The target was a TetR/AcrR family transcription regulator from Bacillota.

Target sequence: MKPKSLESKKKIINVALELMQHQGYEGMTVDDIIKAAKISVGTFYHYFNSKADILQEAYKTMDNYFEEYVVARLLAECSPIEQINKFFHHYALHTTSVGVENIRSIYSTNNSMFTKKRQMEVILENIIKDGQIKGEISTNMPAEEIRRYFFIVIRGLIFDWCVQGGSYSLEEEIDKFVKIQIRAFKPNSC

Starting minibinder sequence: MSELQKLEKRLKELISPEEAKKIEENEKLADELARFIFRYVSGMGDSEDDIKEFVEDLKKRIS

Computed backbone of the complex, before any changes:
């Protein structure tokens, strides 16, 4: 059976995210979702094969947001360095908008988010490549490796933020650490 | 039409170009707008009433 509407699918995702905030990913069941969303088992399986598909759709939404809004609207006319700063600023805004409990659950769950390269990582990699071409970012290290180091540090910071219960401004801390990392990758950095 | 394109069309109906410029020039308001857009395209509970309330709040803060 074909999906009835995108709005119905989005509502199921939203209900699941709210449940996960309170019960964690592993503690949330399909039965919990169908009861909270007031849908049938058949309706759930019309849209999703498993609760893991819900996480995949959430990641896709974030990637689409970064392509369609962040890249296309906000990074236009920015230098590569400005683009990196804004990229991670909006990554932080997204993370806090999802909520610390949901992020904690995502970070504690073994899922494909951490095992394969996402489109948003490709976007950052291309920004870095452009910066290398324009002479704003060092060519001593491949863009792929620079992108990897950025995400290792940022994901570590998000992990700490989760451990601290979201008690400090993730946006401010990410902005600070990104500026520090950028210095390490500027040309003629000895 | 993407969810982002639908929202952008609606926001342009509710926010003048001059008001949009004032919002974009205020870092805090620009961040709040970016958060709202993300929540909307993610399906995190945004109705037509939510859009109107959000826009009215923004307009008060730039006036």
């Amino acid at each position: 059976m074909k999906p009835k509407s995108l709005e119905s699918k989005k509502k199921i995702i939203n209900v699941a995210l709210e449940l996960m905030q309170h019960q964690g990913y592993e503690g949330m069941t399909v039965d919990d979702i169908i009861k909270a969303a007031k849908i049938s088992v058949g309706t759930f399986y019309h849209y999703f094969n498993s609760k893991a598909d819900i996480l995949q759709e959430a990641y896709k939404t974030m990637d689409n947001y970064f392509e369609e809004y962040v890249v296309a609207r906000l990074l236009a006319e920015c230098s590569p360095i400005e683009q990196i700063n804004k990229f991670f600023h909006h990554y932080a805004l997204h993370t806090t908008s999802v909520g610390v409990e949901n992020i904690r659950s995502i970070y504690s769950t073994n899922n494909s988010m951490f095992t394969k390269k996402r489109q948003m990582e490709v976007i950052l990699e291309n920004i870095i490549k452009d910066g290398q071409i324009k002479g704003e970012i060092s060519t001593n290290m491949p863009a792929e490796e620079i992108r990897r180091y950025f995400f290792i540090v940022i994901r570590g910071l998000i992990f700490d933020w989760c451990v601290q219960g979201g008690s400090y401004s993730l946006e401010e801390e990410i902005d600070k650490f990104v500026k520090i990392q950028i210095r390490a990758f500027k040309p003629n950095s000895c | 039409m993407s969810e982002l394109q639908k929202l952008e069309k609606r926001l342009k109906e509710l926010i003048s170009p001059e008001e949009a410029k004032k919002i974009e020039e205020n870092e805090k308001l620009a961040d709040e707008l970016a958060r709202f857009i993300f929540r909307y395209v993610s399906g995190m509970g945004d109705s037509e009433d939510d859009i109107k309330e959000f826009v009215e709040d923004l307009k008060k803060r730039i006036s």

All structures and outcomes below were predicted by computation and assessed at the binding interface; none was measured.

With isoleucine in place of binder Met44, the predicted binding outlook was positive. In this loop, methionine had only grazed target Asn14, Leu17 and Ser97, whereas isoleucine packed against Asn14. The branched, less flexible side chain may have sat more steadily on the target helix. This design became the running best.

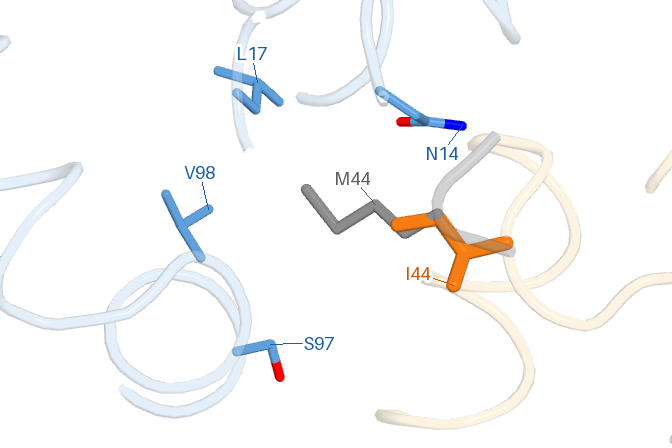
Isoleucine (orange) in place of binder Met44 (gray), with target Asn14, Leu17, Ser97 and Val98 (blue). The close-ups each come from a single predicted structure, whose polar contacts are dashed; the description keeps to bonds found in a majority of the models.

In terms of predicted binding, alanine in place of binder Ser42 was a step backward from the running best. Both residues hydrogen-bonded from helix 3 to target Asn14 through the backbone, so the contacts did not explain the decline. Serine was kept.

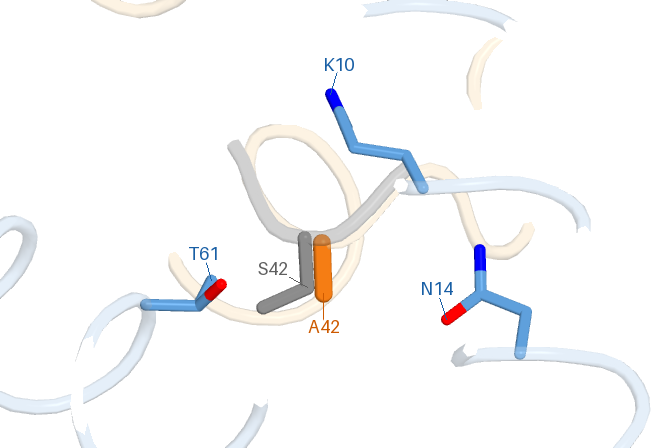
Alanine in place of binder Ser42, with target Lys10, Asn14 and Thr61.

Carrying glycine in place of binder Ile44, the modelled complex appeared less stable than the running best. Packing on target Asn14 dwindled to a marginal touch, although binder Glu8 gained packing on target Arg73. Removing the side chain probably cost contact surface and loosened the loop, and isoleucine stayed.

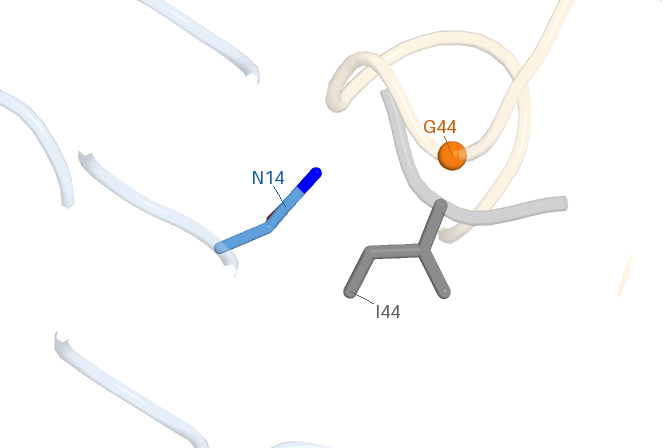
Glycine in place of binder Ile44, with target Asn14.

Introducing aspartate in place of binder Ser2 greatly decreased predicted affinity. Serine, just ahead of helix 1, had hydrogen-bonded to target Glu68; aspartate found no lasting partner and was probably repelled by that carboxylate. Binder Glu8 gained packing on target Arg73, but Val41 lost its contacts with target Lys10 and Tyr65, and Ser42 its bond to Asn14. Serine was retained.

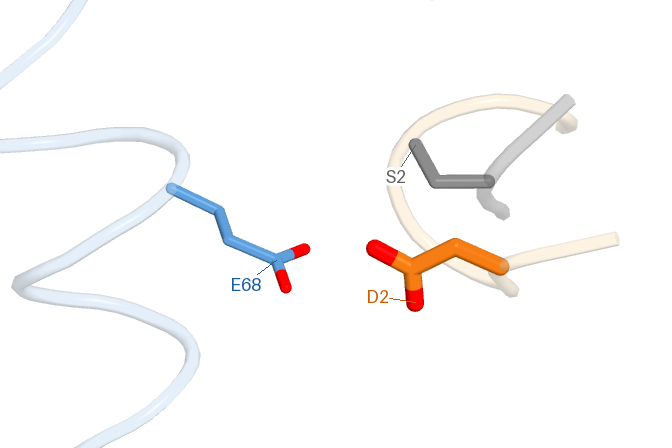
Aspartate in place of binder Ser2, with target Glu68.

For aspartate in place of binder Glu3, the predicted binding outlook was negative. In helix 1, glutamate had scarcely reached target Lys10, whereas aspartate formed a salt bridge with it. That gain left the decline unexplained, and the substitution was set aside.

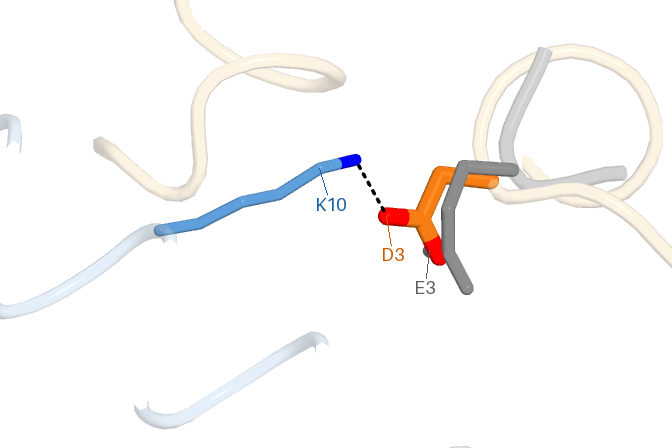
Aspartate in place of binder Glu3, with target Lys10.

Leucine in place of binder Ile15, together with tyrosine in place of Ser42, was a step backward in predicted binding. Loop position 15 had no persistent target contact with either residue. Tyrosine packed on target Leu17, Ala58 and Thr61, but the backbone bond to Asn14 disappeared, as did the packing of binder Val41 on target Tyr65. The bulky ring may have displaced this end of helix 3, although the two effects could not be separated. Neither substitution was kept.

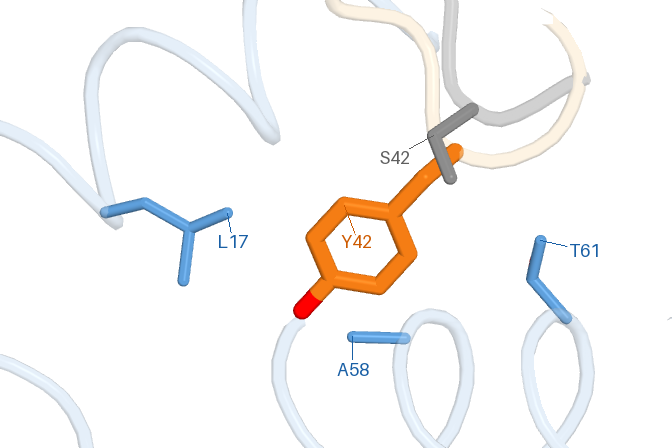
Tyrosine in place of binder Ser42, with target Leu17, Ala58 and Thr61.

Carrying proline in place of binder Glu27 and leucine in place of Ala34, the modelled complex appeared far less stable, and the binder could not be placed reliably. Glu27 had lain near the like-charged target Asp175, and Ala34 had made a backbone hydrogen bond to target Tyr65. Proline may have disrupted helix 3, or leucine may have crowded a close approach to the target. Both were dropped.

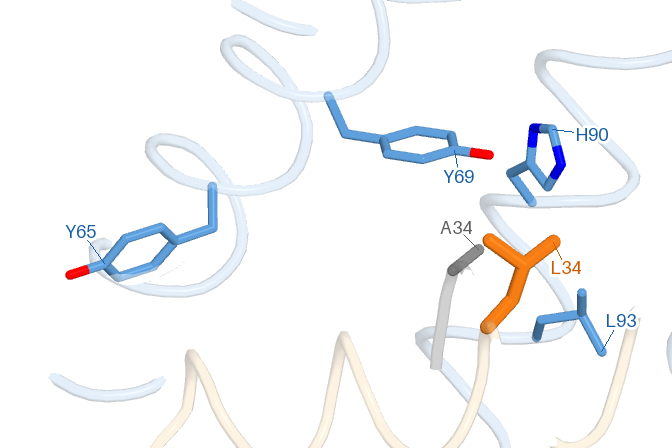
Leucine in place of binder Ala34, with target Tyr65, Tyr69, His90 and Leu93.

Introducing methionine in place of binder Val41 increased predicted affinity. This helix 3 position kept its backbone bond to target Lys10, while its packing spread from Tyr65 to include Asn64 and Glu68. Binder Glu8 also gained packing on target Arg73. The longer nonpolar side chain apparently covered surface beyond the reach of valine. This design, with Met41 and Ile44, became the running best.

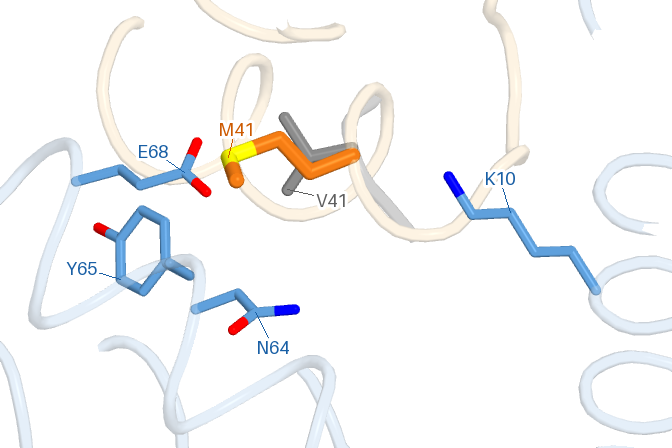
Methionine in place of binder Val41, with target Lys10, Asn64, Tyr65 and Glu68.

With valine in place of binder Ile44 and tyrosine in place of Asp46, the predicted binding outlook was strongly negative. No dependable bound arrangement emerged. In this loop, Ile44 had packed on target Asn14 and Asp46 had formed a salt bridge with target Lys2. Shortening the former, or replacing the latter's charge with a bulky ring, could have been responsible. The running best stood.

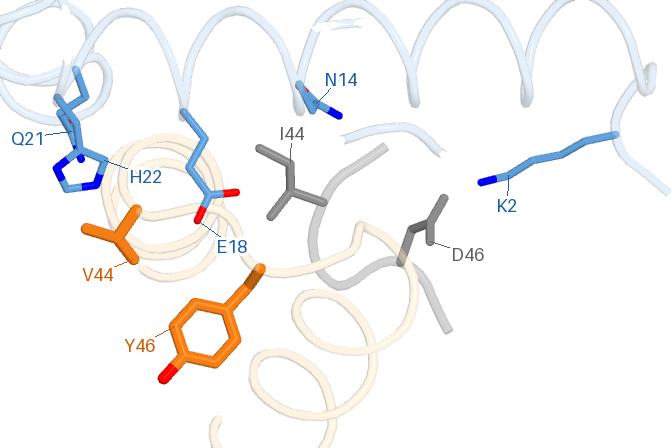
Valine and tyrosine in place of binder Ile44 and Asp46, overlaid on the earlier design's pose, with target Lys2, Asn14, Glu18, Gln21 and His22.

In terms of predicted binding, alanine in place of binder Met41 was a large step backward. The backbone bond to target Lys10 and the packing on Asn64, Tyr65 and Glu68 gave way to faint contact with Lys10 and Thr61. Binder Phe38 gained packing on target Met62 and Val98, while Leu4 lost Tyr69. A methyl group seemed too small to fill the site, so methionine stayed.

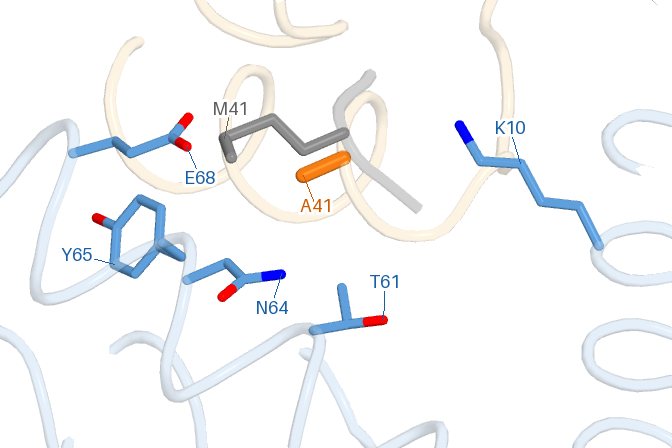
Alanine in place of binder Met41, with target Lys10, Thr61, Asn64, Tyr65 and Glu68.

Carrying asparagine in place of binder Asp46 and threonine in place of Ser47, the modelled complex appeared about as stable as the running best. The salt bridge from position 46 to target Lys2 vanished, and neither residue at loop position 47 engaged the target consistently. The bridge therefore seemed dispensable. The pair was not adopted.

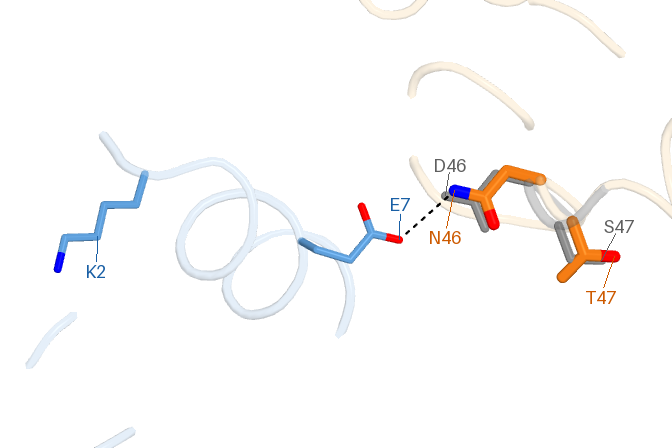
Asparagine and threonine in place of binder Asp46 and Ser47, with target Lys2 and Glu7.

Introducing lysine in place of binder Met41 sharply decreased predicted affinity. Lysine kept the backbone bond to target Lys10 and the packing on Asn64 and Tyr65, and exchanged packing on Glu68 for a salt bridge. Binder Glu8 lost its packing on target Arg73. The bridge may not have repaid the cost of partly burying a charge near Lys10. Methionine was retained.

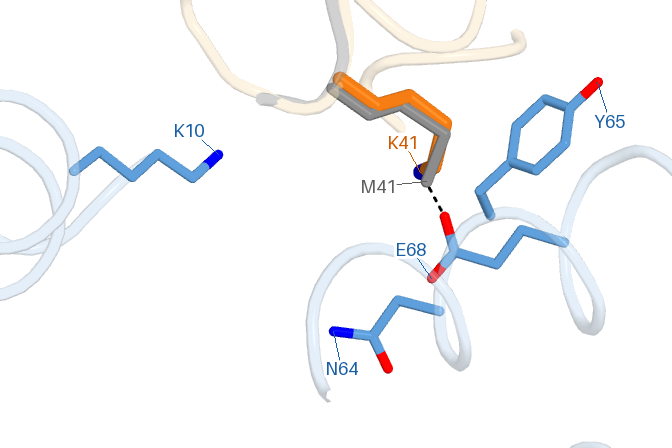
Lysine in place of binder Met41, with target Lys10, Asn64, Tyr65 and Glu68.

For serine in place of binder Phe38, the predicted binding outlook was negative. From helix 3, phenylalanine had packed on target Tyr65 and His94; serine still touched Tyr65 and hydrogen-bonded to His94. Binder Arg39 took over from Arg35 in bonding to target Ser97, while Met41 lost its bond to Lys10 and Glu8 its packing on Arg73. The new polar contacts probably could not replace the aromatic surface, and phenylalanine was kept.

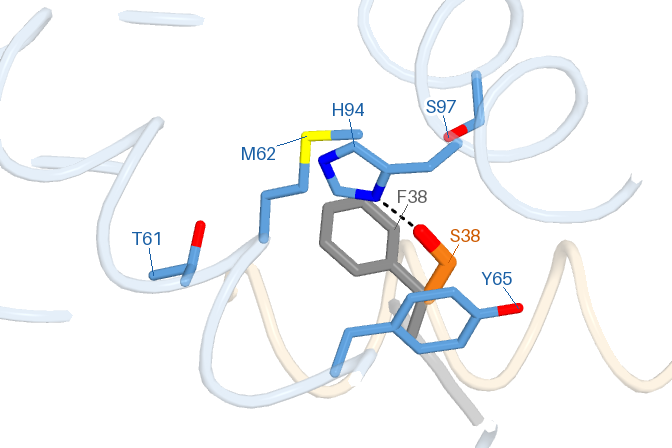
Serine in place of binder Phe38, with target Thr61, Met62, Tyr65, His94 and Ser97.

Asparagine in place of binder Leu33, combined with arginine in place of Ile37, was a large step backward in predicted binding, leaving the binder's position uncertain. Leu33 had only brushed target Tyr69, whereas Ile37 had packed on both Tyr65 and Tyr69. Making this face of helix 3 polar may have spoiled its fit against the rings or the binder's own fold. Neither substitution was tested alone or carried forward.

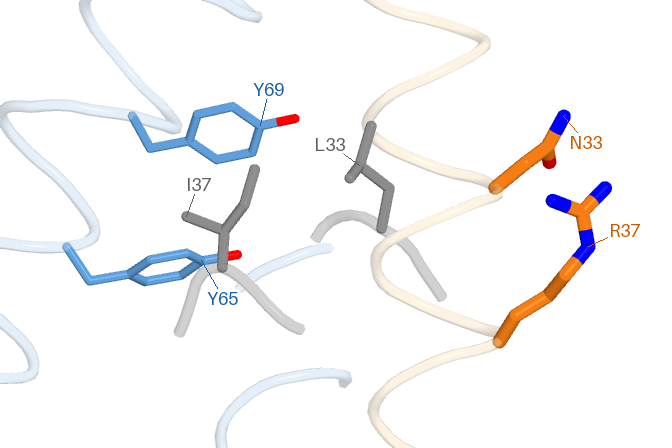
Arginine and asparagine in place of binder Ile37 and Leu33, overlaid on the earlier design's pose, with target Tyr65 and Tyr69.

Carrying aspartate in place of binder Glu3 and phenylalanine in place of Leu4, the modelled complex appeared more stable than the running best. Position 3 traded packing on target Lys2 for a salt bridge with Lys10. Phenylalanine kept leucine's contacts with target Glu68 and Tyr69 and also reached Arg73. Binder Ser2 regained its hydrogen bond to Glu68, while Glu8 stopped packing on Arg73 and Met41 on Glu68. The broader ring plausibly helped, since Asp3 alone had been unfavorable in an earlier background, but Phe4 was never isolated. Both substitutions entered the running best.

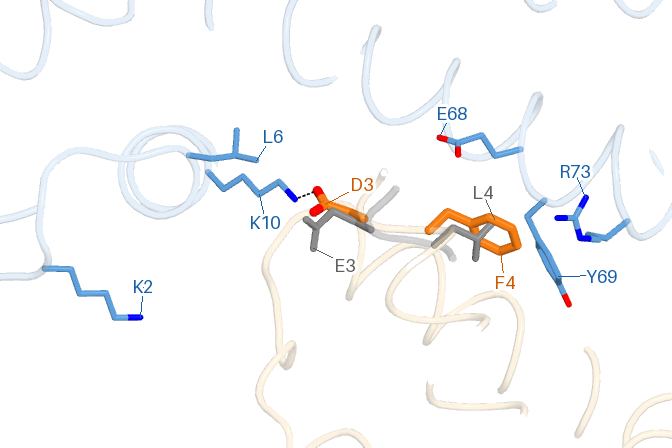
Phenylalanine and aspartate in place of binder Leu4 and Glu3, with target Lys2, Leu6, Lys10, Glu68, Tyr69 and Arg73.

Introducing alanine in place of binder Phe4 and lysine in place of Arg35 greatly decreased predicted affinity. Alanine packed only on target Glu68, giving up Tyr69 and Arg73, although binder Glu8 now packed on both. Binder Ser2 went from hydrogen-bonding to Glu68 to merely resting against it. In helix 3, Arg35 had hydrogen-bonded to target Thr96 and Ser97 and formed a salt bridge with Glu171; lysine only skimmed Leu93 and Ser97. Losing either the ring or the multiply bonding guanidinium could have mattered, and both substitutions were discarded.

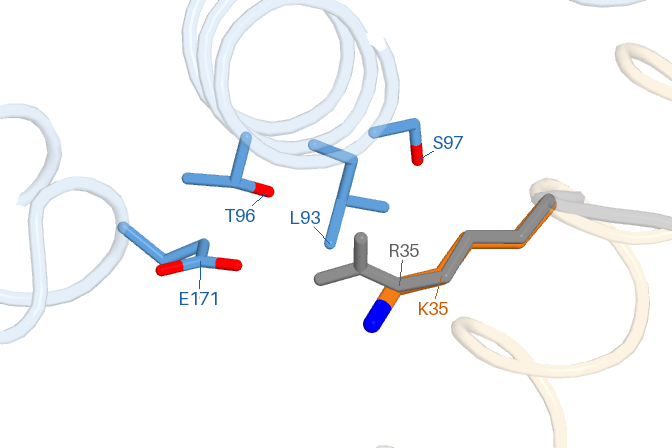
Lysine in place of binder Arg35, with target Leu93, Thr96, Ser97 and Glu171.

The best design overall carried Asp3, Phe4, Met41 and Ile44. It had a confidently modelled interface and was predicted to bind far better than the starting design.

Final sequence: MSDFQKLEKRLKELISPEEAKKIEENEKLADELARFIFRYMSGIGDSEDDIKEFVEDLKKRIS

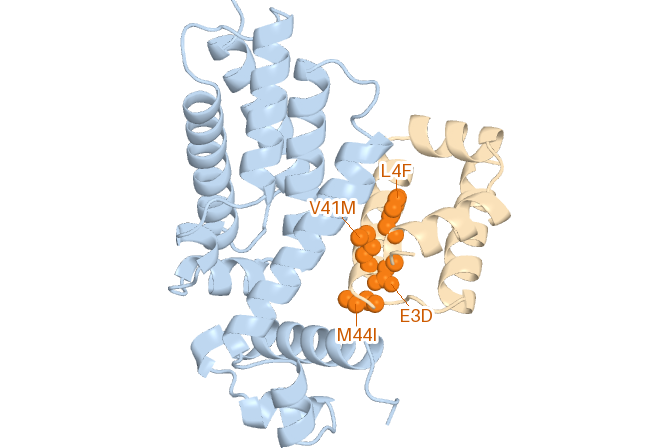
The final complex, with the target in pale blue, the binder in pale orange and side chains differing from the start as orange spheres.

The predictions favored large nonpolar side chains around target Tyr65 and Tyr69: binder Phe4, Ile37, Phe38 and Met41, with Ile44 against target Asn14. Around them, the preferred design joined binder Ser2 to target Glu68, Asp3 to Lys10, Glu8 to Arg73, Asp31 to His89, and Arg35 to Thr96, Ser97 and Glu171. Backbone bonds tied binder positions 41 and 42 to target Lys10 and Asn14, and serine fared best at 42.

The predictions disfavored aspartate at binder position 2, lysine at 41, and much smaller side chains at 38, 41 or 44. Paired substitutions also suggested avoiding proline or added bulk at 27 and 34, respectively, and polar residues at 33 and 37. A new salt bridge alone was no assurance of better predicted binding.